Researcher: This site mixes charged and amide side chains with aromatic ones, spread over helices, strands and loops, so a binder has to satisfy polar groups while covering greasy ones. The target is an archaeal dinitrogenase iron-molybdenum cofactor biosynthesis domain-containing protein, and the binder is a nanobody.

The target sequence is: MTNKVGIPVNGSNVSGPGEGTEIHIFEVENTKYKLVESYENPAIKATSTRGIHMLKSVLSKNVNAIIVSEIGAPGVNFLKNKIKIYYANNMNENEAMEFYINSKLEEITVATHESPHHDGNTHKL

The starting nanobody is: QVQLVESGGGLVQAGGSLRLSCAASGRTFGIAAMGWFRQAPGKEREFVAVVSWAGLFTDYAHSVKGRFTISRDNAKNTVYLQMNSLKPEDTAVYYCAVALYYVSRDYFDYWGQGTQVTVSS

Co-folded model of the target and the binder:
């Protein structure tokens, strides 16, 4: 069974939905993958809700999942019950795809950004 | 668009070792897989080994398993083939290959010119 994964990228590095210059769509079959589409991230042209524009574009490609380096609560809520979200911290897209195929990426169900709350110098871990 | 330069070939006695190298230059982003193939005179080119960018997919031809080791250095866009316990039947031209955004043992986009390996008895 093949599936498709969307990744926003800057160059070859995984990015957040609103920050990537391109979107890469990979097709996966067992332990293999290949790039089947690359297109300009529509978020580049958006003046507001940039990440949502990206997410709408990737859903139109019938992907089963996305891989991102970050995603905010609006994005997580937008994708809820539609497709799975995986987290790739500081990864090249080829590394991210290998980790995805081997079930080594963390699935996201809440936003990846929890701003540290600094009451003075307290740092949340 | 991707240029591949093999090195490290030569003449070696049976039972000996060689280490092949292949450096990729030009358009080097998106190199998902690097591999080695070989072609002996009068024979079809055959698969030897492949390694993915992170190494999570690594595969070998049955005939070289246990004797050859593939590895890559992503900072240098270079793939290596350590060949141990060499036999006369390993004599061939060895070709480096890369695939952009593909991870398989069957399909590669760019190929090197090859380096001769000769194993004398």
């Amino acid at each position: 069974m093949t599936n498709k994964v969307g990744i926003p990228v800057n160059g070859s590095n995984v990015s957040g939905p609103g920050e990537g210059t391109e979107i890469h769509i990979f097709e996966v079959e067992n332990t293999k993958y290949k790039l089947v589409e690359s297109y300009e991230n529509p978020a580049i042209k958006a003046t507001s809700t940039r990440g949502i524009h990206m997410l709408k574009s990737v859903l139109s490609k019938n992907v089963n999942a996305i891989i991102v380096s970050e995603i905010g609560a609006p994005g997580v809520n937008f994708l809820k019950n539609k497709i799975k979200i995986y987290y790739a911290n500081n990864m090249n897209e080829n590394e991210a795809m290998e980790f995805y195929i081997n079930s080594k990426l963390e699935e996201i169900t809440v936003a990846t950004h929890e701003s540290p709350h600094h009451d003075g110098n307290t740092h949340k871990l | 668009q991707v240029q591949l330069v093999e090195s490290g070939g030569g003449l070696v006695q049976a039972g000996g070792s060689l280490r092949l190298s292949c450096a990729a230059s030009g358009r080097t982003f998106g190199i998902a897989a690097m591999g080695w193939f070989r072609q002996a005179p009068g024979k079809e080119r055959e698969f030897v080994a492949v390694v993915s960018w992170a190494g999570l997919f690594t595969d070998y031809a049955h005939s070289v398993k246990g004797r050859f080791t593939i590895s890559r250095d992503n900072a240098k866009n270079t793939v290596y083939l350590q060949m141990n316990s060499l036999k006369p039947e390993d004599t061939a031209v060895y070709y480096c290959a890369v695939a952009l955004y593909y991870v398989s043992r069957d399909y590669f986009d760019y190929w090197g010119q090859g380096t001769q390996v000769t194993v004398s008895s």

How do they meet?

Modeller: All structures and outcomes here are model predictions, and none has been checked by experiment. Numbering runs sequentially along each chain, with no antibody scheme. The binder's CDR2 lies against the target helix carrying Glu98, while CDR3 reaches the strand residues Phe26, Tyr33 and Leu35. Each mutant is compared with the parent sequence, meaning the best design so far.

Researcher: Is complex formation favoured or disfavoured by changing the binder's Gly30 to Ala and Val103 to Asn together?

Modeller: Favoured, in the prediction, and this mutant becomes the parent sequence. In CDR3, Val103 only rests against the target's Tyr33. Asn103 packs on Lys32 and Tyr33, hydrogen bonds to the backbone of Thr31 and Tyr33, and pairs its own backbone with that of Tyr33. In CDR1, Gly30 grazes the target's Asn94, whereas Ala30 makes a backbone hydrogen bond to it and packs on Asn92.

Elsewhere, the binder's Leu100 gains a backbone hydrogen bond to Asn94 and Asp106 a salt bridge with Lys32, while Trp53 loses its packing on Asn94 and Tyr101 its hydrogen bond to Glu93. An amide is a natural partner for exposed backbone, but this mutant alone cannot divide the credit between the substitutions.

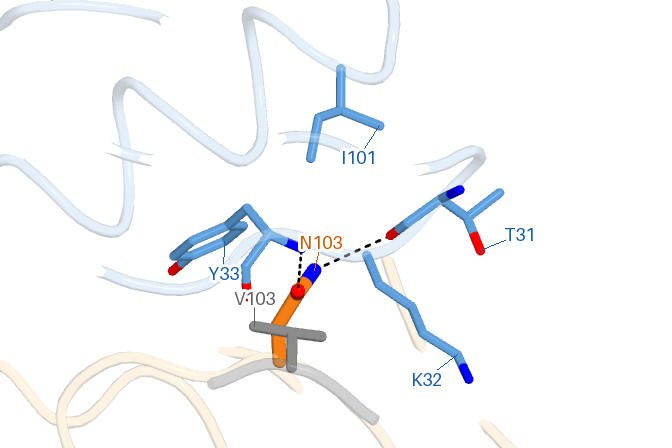
Val103 to Asn beside target Thr31, Lys32, Tyr33 and Ile101, with the old side chain gray, the new one orange and target residues blue. These views use one predicted model apiece and draw its polar contacts as dashes; a bond that most other predictions lack is treated as absent in the text.

Researcher: For binding, is Phe57 to Asn in CDR2 an improvement or a regression over the parent sequence?

Modeller: A predicted improvement, and it is carried forward. Phe57 hardly reaches the target's Glu98, while Asn57 hydrogen bonds to the target's Asn102. Amides can both donate and accept hydrogen bonds, so the gain plausibly comes from replacing an underused ring with a group that matches its polar neighbour.

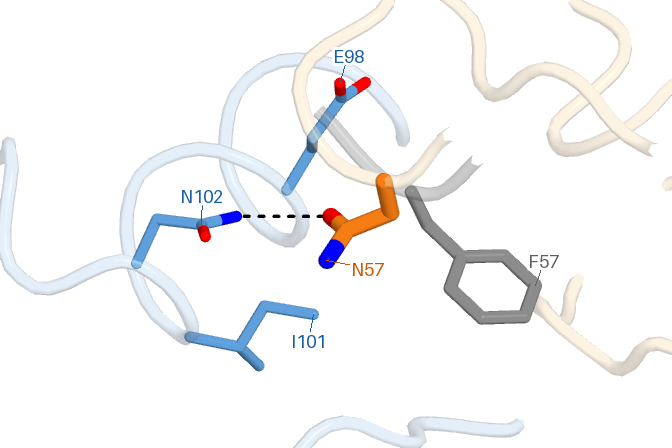
Phe57 to Asn, with target Glu98, Ile101 and Asn102.

Researcher: Does Trp53 to Arg, also in CDR2, do anything to binding?

Modeller: Yes, it is predicted to weaken it greatly. Trp53 packs on the target's Asn92 and Glu95, and its backbone hydrogen bonds to Glu98. With Arg there, the model cannot place the nanobody reliably. A positive charge might seem suited to these glutamates, but I infer that the broad, rigid indole supplies a fit that a flexible chain cannot.

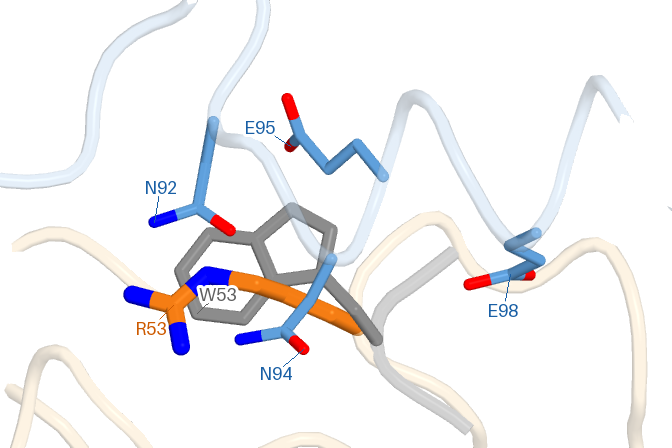
Trp53 to Arg, with target Asn92, Asn94, Glu95 and Glu98.

Researcher: Does Phe29 to Ser in CDR1 favour or disfavour the complex?

Modeller: Neither; predicted formation is about the same, and the parent sequence keeps Phe29. The ring lies against Ser12 in a target loop, which the smaller Ser29 only brushes. That packing appears to contribute little.

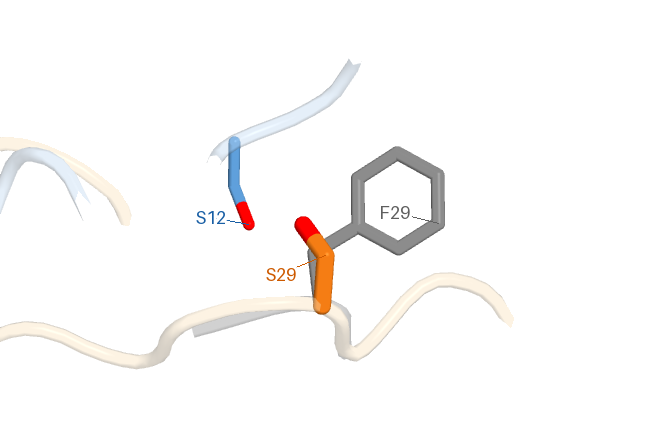
Phe29 to Ser, with target Ser12.

Researcher: Back in CDR2, is Leu56 to Gly a step forward or back?

Modeller: A large step back for predicted binding. Leu56 packs on the target's Glu98, Phe99, Asn102 and Lys104, and makes a backbone hydrogen bond to Glu98. The Gly mutant has no dependable docked arrangement. Removing the side chain probably uncovers the Phe99 ring and the hydrocarbon stretches of its neighbours, and may also loosen the loop.

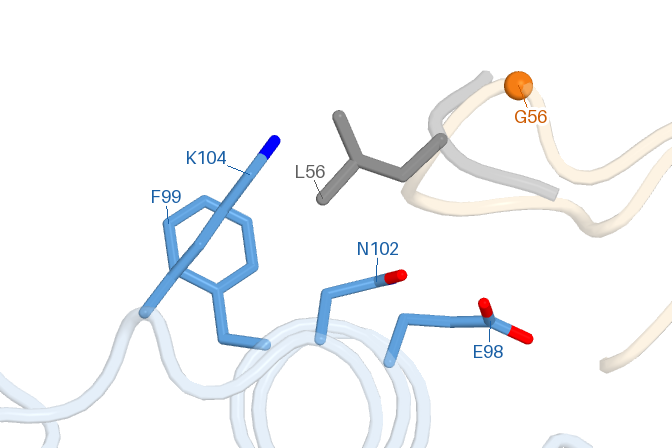
Leu56 to Gly, with target Glu98, Phe99, Asn102 and Lys104.

Researcher: Does Ser52 to Ala, in the same loop, affect binding at all?

Modeller: Yes, modelled binding is much weaker. Ser52 hydrogen bonds to the target's Glu98, whereas Ala52 can only pack against it. CDR3 shifts too: Tyr101 loses its backbone pairing with the target's Leu35, Tyr102 moves from Lys34 to Tyr33, and Asn103 loses its bond to the Thr31 backbone, although Tyr101 gains packing on Asn94. The cost could come from the missing hydroxyl, from a nonpolar group beside a carboxylate, or from that wider shift.

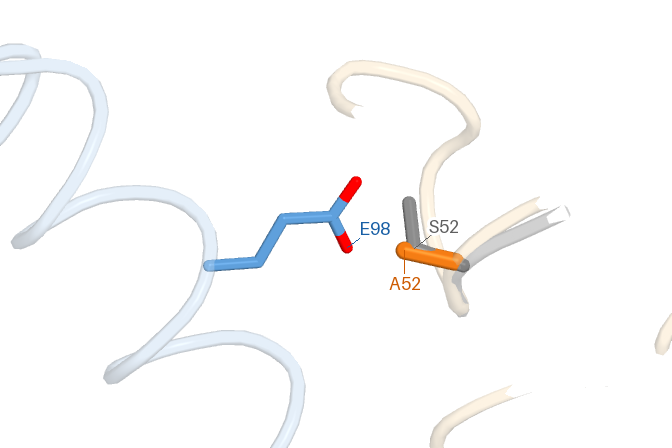
Ser52 to Ala, with target Glu98.

Researcher: Is the complex favoured or disfavoured by changing the binder's Asn103 back to Val?

Modeller: Strongly disfavoured, according to the model. Val103 retains packing on the target's Tyr33 but gives up the contact with Lys32 and the hydrogen bonds to Thr31 and Tyr33. Because Ala30 stays in place, this isolates position 103 and shows that Asn matters in its own right, most likely by engaging the target's backbone.

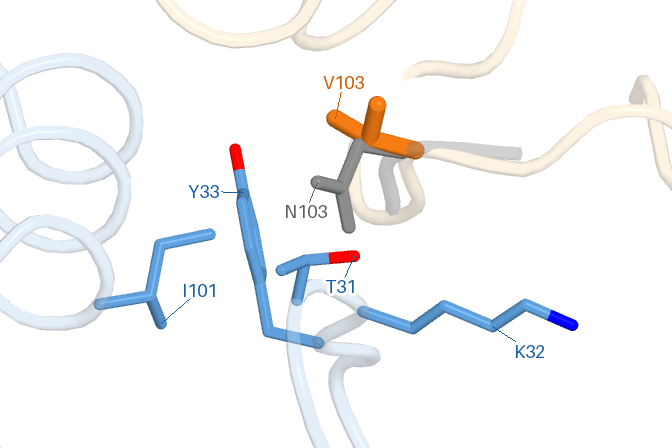
Asn103 to Val, with target Thr31, Lys32, Tyr33 and Ile101.

Researcher: Next door in CDR3, is Tyr102 to His an improvement or a regression?

Modeller: An improvement in computed binding, so His102 joins the parent sequence. Both rings pack on the target's Lys34, and the visible difference is that the binder's Tyr101 gains packing on Asn94. A smaller ring may let the loop settle better, but the contacts do not really explain the gain.

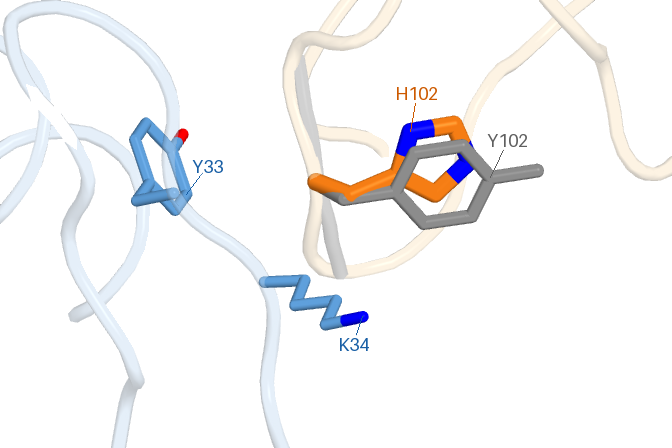
Tyr102 to His, with target Tyr33 and Lys34.

Researcher: Does the binder's Ser52 to Gly do anything to binding?

Modeller: Not really; it is predicted to be neutral, and Ser52 stays. Gly52 gives up the hydrogen bond and packing with the target's Glu98, remaining only faintly in contact. However, the binder's Asn57 gains a backbone hydrogen bond to Glu98, Ala54 packs on Phe99, and Ala32 packs on Tyr33. So the hydroxyl is dispensable, and its loss alone cannot account for the Ala mutant. Perhaps Gly permits a compensating adjustment that a methyl group obstructs.

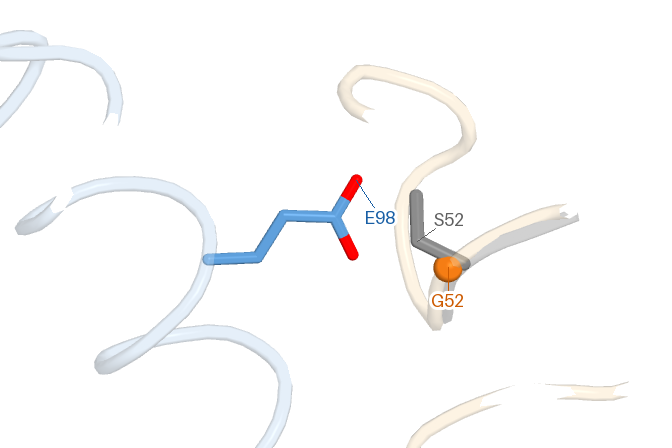
Ser52 to Gly, with target Glu98.

Researcher: Is formation favoured or disfavoured by Ala54 to Gly in CDR2?

Modeller: Disfavoured in the prediction, so Ala54 remains. Either residue makes a backbone hydrogen bond to the target's Glu98. With Gly, though, the binder's Trp53 loses its backbone bond to Glu98, and Phe29 loses its backbone bond to Asn94. Added flexibility may leave the loop less well shaped around the carboxylate.

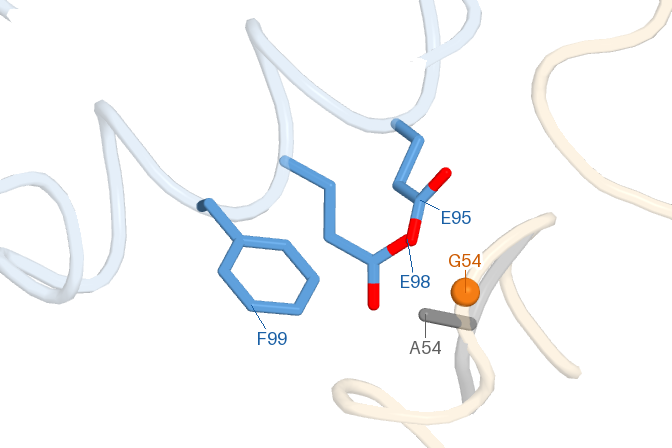
Ala54 to Gly, with target Glu95, Glu98 and Phe99.

Researcher: How does Tyr101 to His in CDR3 compare with the parent sequence?

Modeller: It is a large predicted regression. Tyr101 packs on the target's Phe26, Leu35, Glu93 and Asn94, and pairs its backbone with Leu35. His101 keeps only the Leu35 contacts. CDR1 also loosens, losing backbone hydrogen bonds from Phe29 to Asn92 and from Ala30 to Asn94, along with the packing of Ala32 on Asn94. The larger ring seems necessary to span the gap between the target's strands and helix.

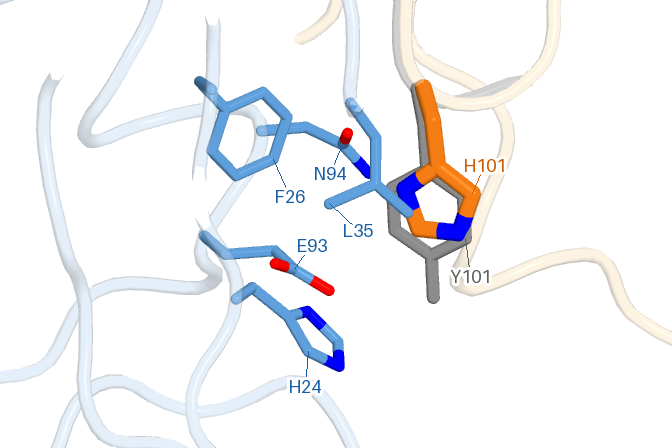
Tyr101 to His, with target His24, Phe26, Leu35, Glu93 and Asn94.

Researcher: Does the binder's Leu56 to Met change binding at all?

Modeller: Not appreciably, in the model, and Leu56 is retained. Met56 keeps the backbone hydrogen bond to the target's Glu98 and the packing on Glu98, Phe99 and Asn102, missing only Lys104. Set beside the Gly mutant, this suggests that the position needs hydrophobic bulk but allows some freedom of shape.

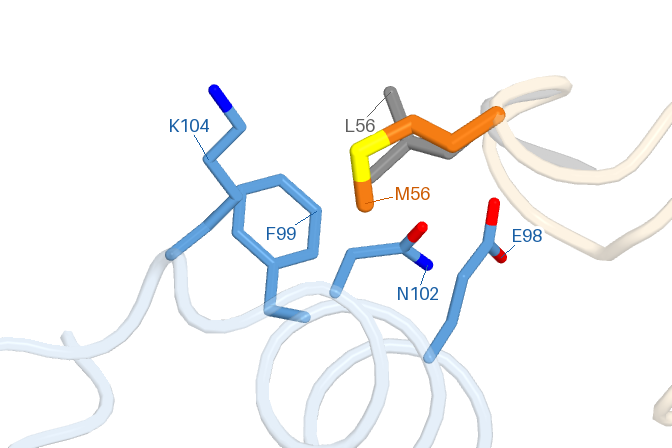
Leu56 to Met, with target Glu98, Phe99, Asn102 and Lys104.

Researcher: Do Leu56 to Asn and Tyr101 to Gln, made together in the binder, favour or disfavour the complex?

Modeller: They are predicted to disfavour it heavily. Asn56 holds no lasting contact with the target. Gln101 keeps the Leu35 contacts and hydrogen bonds to Glu93, but loses the ring's packing on Phe26, Glu93 and Asn94. The binder's Ile31 gains a backbone bond to Asn94 as Phe29 loses its own, and Glu98 loses both the packing from Ser52 and the backbone bond from Trp53. New polar contacts apparently fail to repay the lost packing, though I cannot apportion the damage between the substitutions.

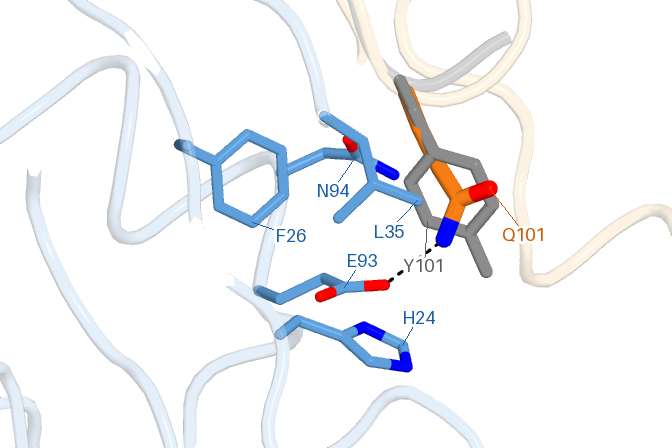
Tyr101 to Gln, with target His24, Phe26, Leu35, Glu93 and Asn94.

Researcher: Is Ala54 to Val combined with Leu56 to Arg in CDR2 an improvement or a regression?

Modeller: A severe regression in expected binding. Val54 keeps the backbone hydrogen bond to the target's Glu98 and adds packing on it, but Arg56 finds no stable partner. The binder's Gly55 loses its backbone bond to Glu98, and Asn57 its bond to Asn102. I suspect Arg, which puts a positive charge near the target's Lys104, but Val is not tested alone and could contribute.

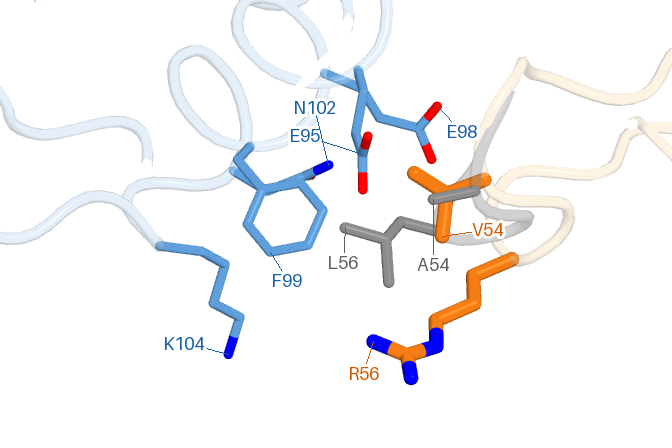
Leu56 to Arg and Ala54 to Val, with target Glu95, Glu98, Phe99, Asn102 and Lys104.

Researcher: Does Ala30 to Arg in CDR1 do anything to binding?

Modeller: Yes, it weakens predicted binding, and Ala30 stays. Both residues make the same backbone hydrogen bond to the target's Asn94, and the long side chain gains no partner. The contacts leave the loss unexplained.

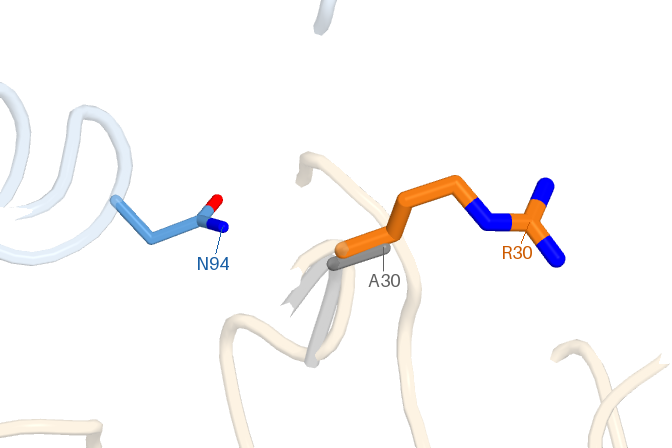
Ala30 to Arg, with target Asn94.

Researcher: Which design is best overall?

Modeller: The one carrying Gly30 to Ala, Phe57 to Asn, Tyr102 to His and Val103 to Asn. It is predicted to bind far better than the starting nanobody, with a confidently modelled interface.

Its sequence is: QVQLVESGGGLVQAGGSLRLSCAASGRTFAIAAMGWFRQAPGKEREFVAVVSWAGLNTDYAHSVKGRFTISRDNAKNTVYLQMNSLKPEDTAVYYCAVALYHNSRDYFDYWGQGTQVTVSS

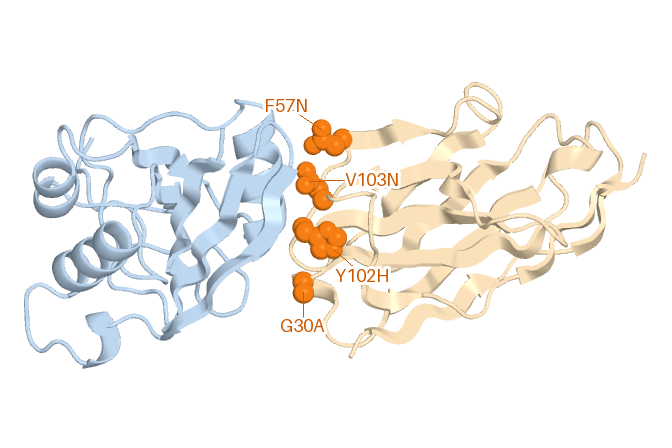
The whole final complex, with the target pale blue, the binder pale orange and the side chains that differ from the start as orange spheres.

Researcher: So what does this target want from a binder?

Modeller: The predictions favour a CDR2 that surrounds the target's Glu98 with backbone hydrogen bonds, with Ser or Gly at 52 and Ala at 54. Around that, they favour Trp53 against the target's Asn92 and Glu95, Leu or Met at 56 over Phe99, and Asn57 facing Asn102. In CDR3, they favour Tyr101 bridging strand and helix, His102 against the target's Lys34, and Asn103 bonding to the backbone of Thr31 and Tyr33. In CDR1, Ala suits position 30, while the ring at 29 appears optional.

They argue against Arg at binder positions 30 or 53, Ala at 52, Gly at 54 or 56, His at 101 and Val at 103. Polar replacements at 56 also fare poorly, though they appear only alongside other substitutions. Despite the site's charges, the model prefers well-fitted packing and neutral hydrogen-bonding groups to the positive side chains tried here.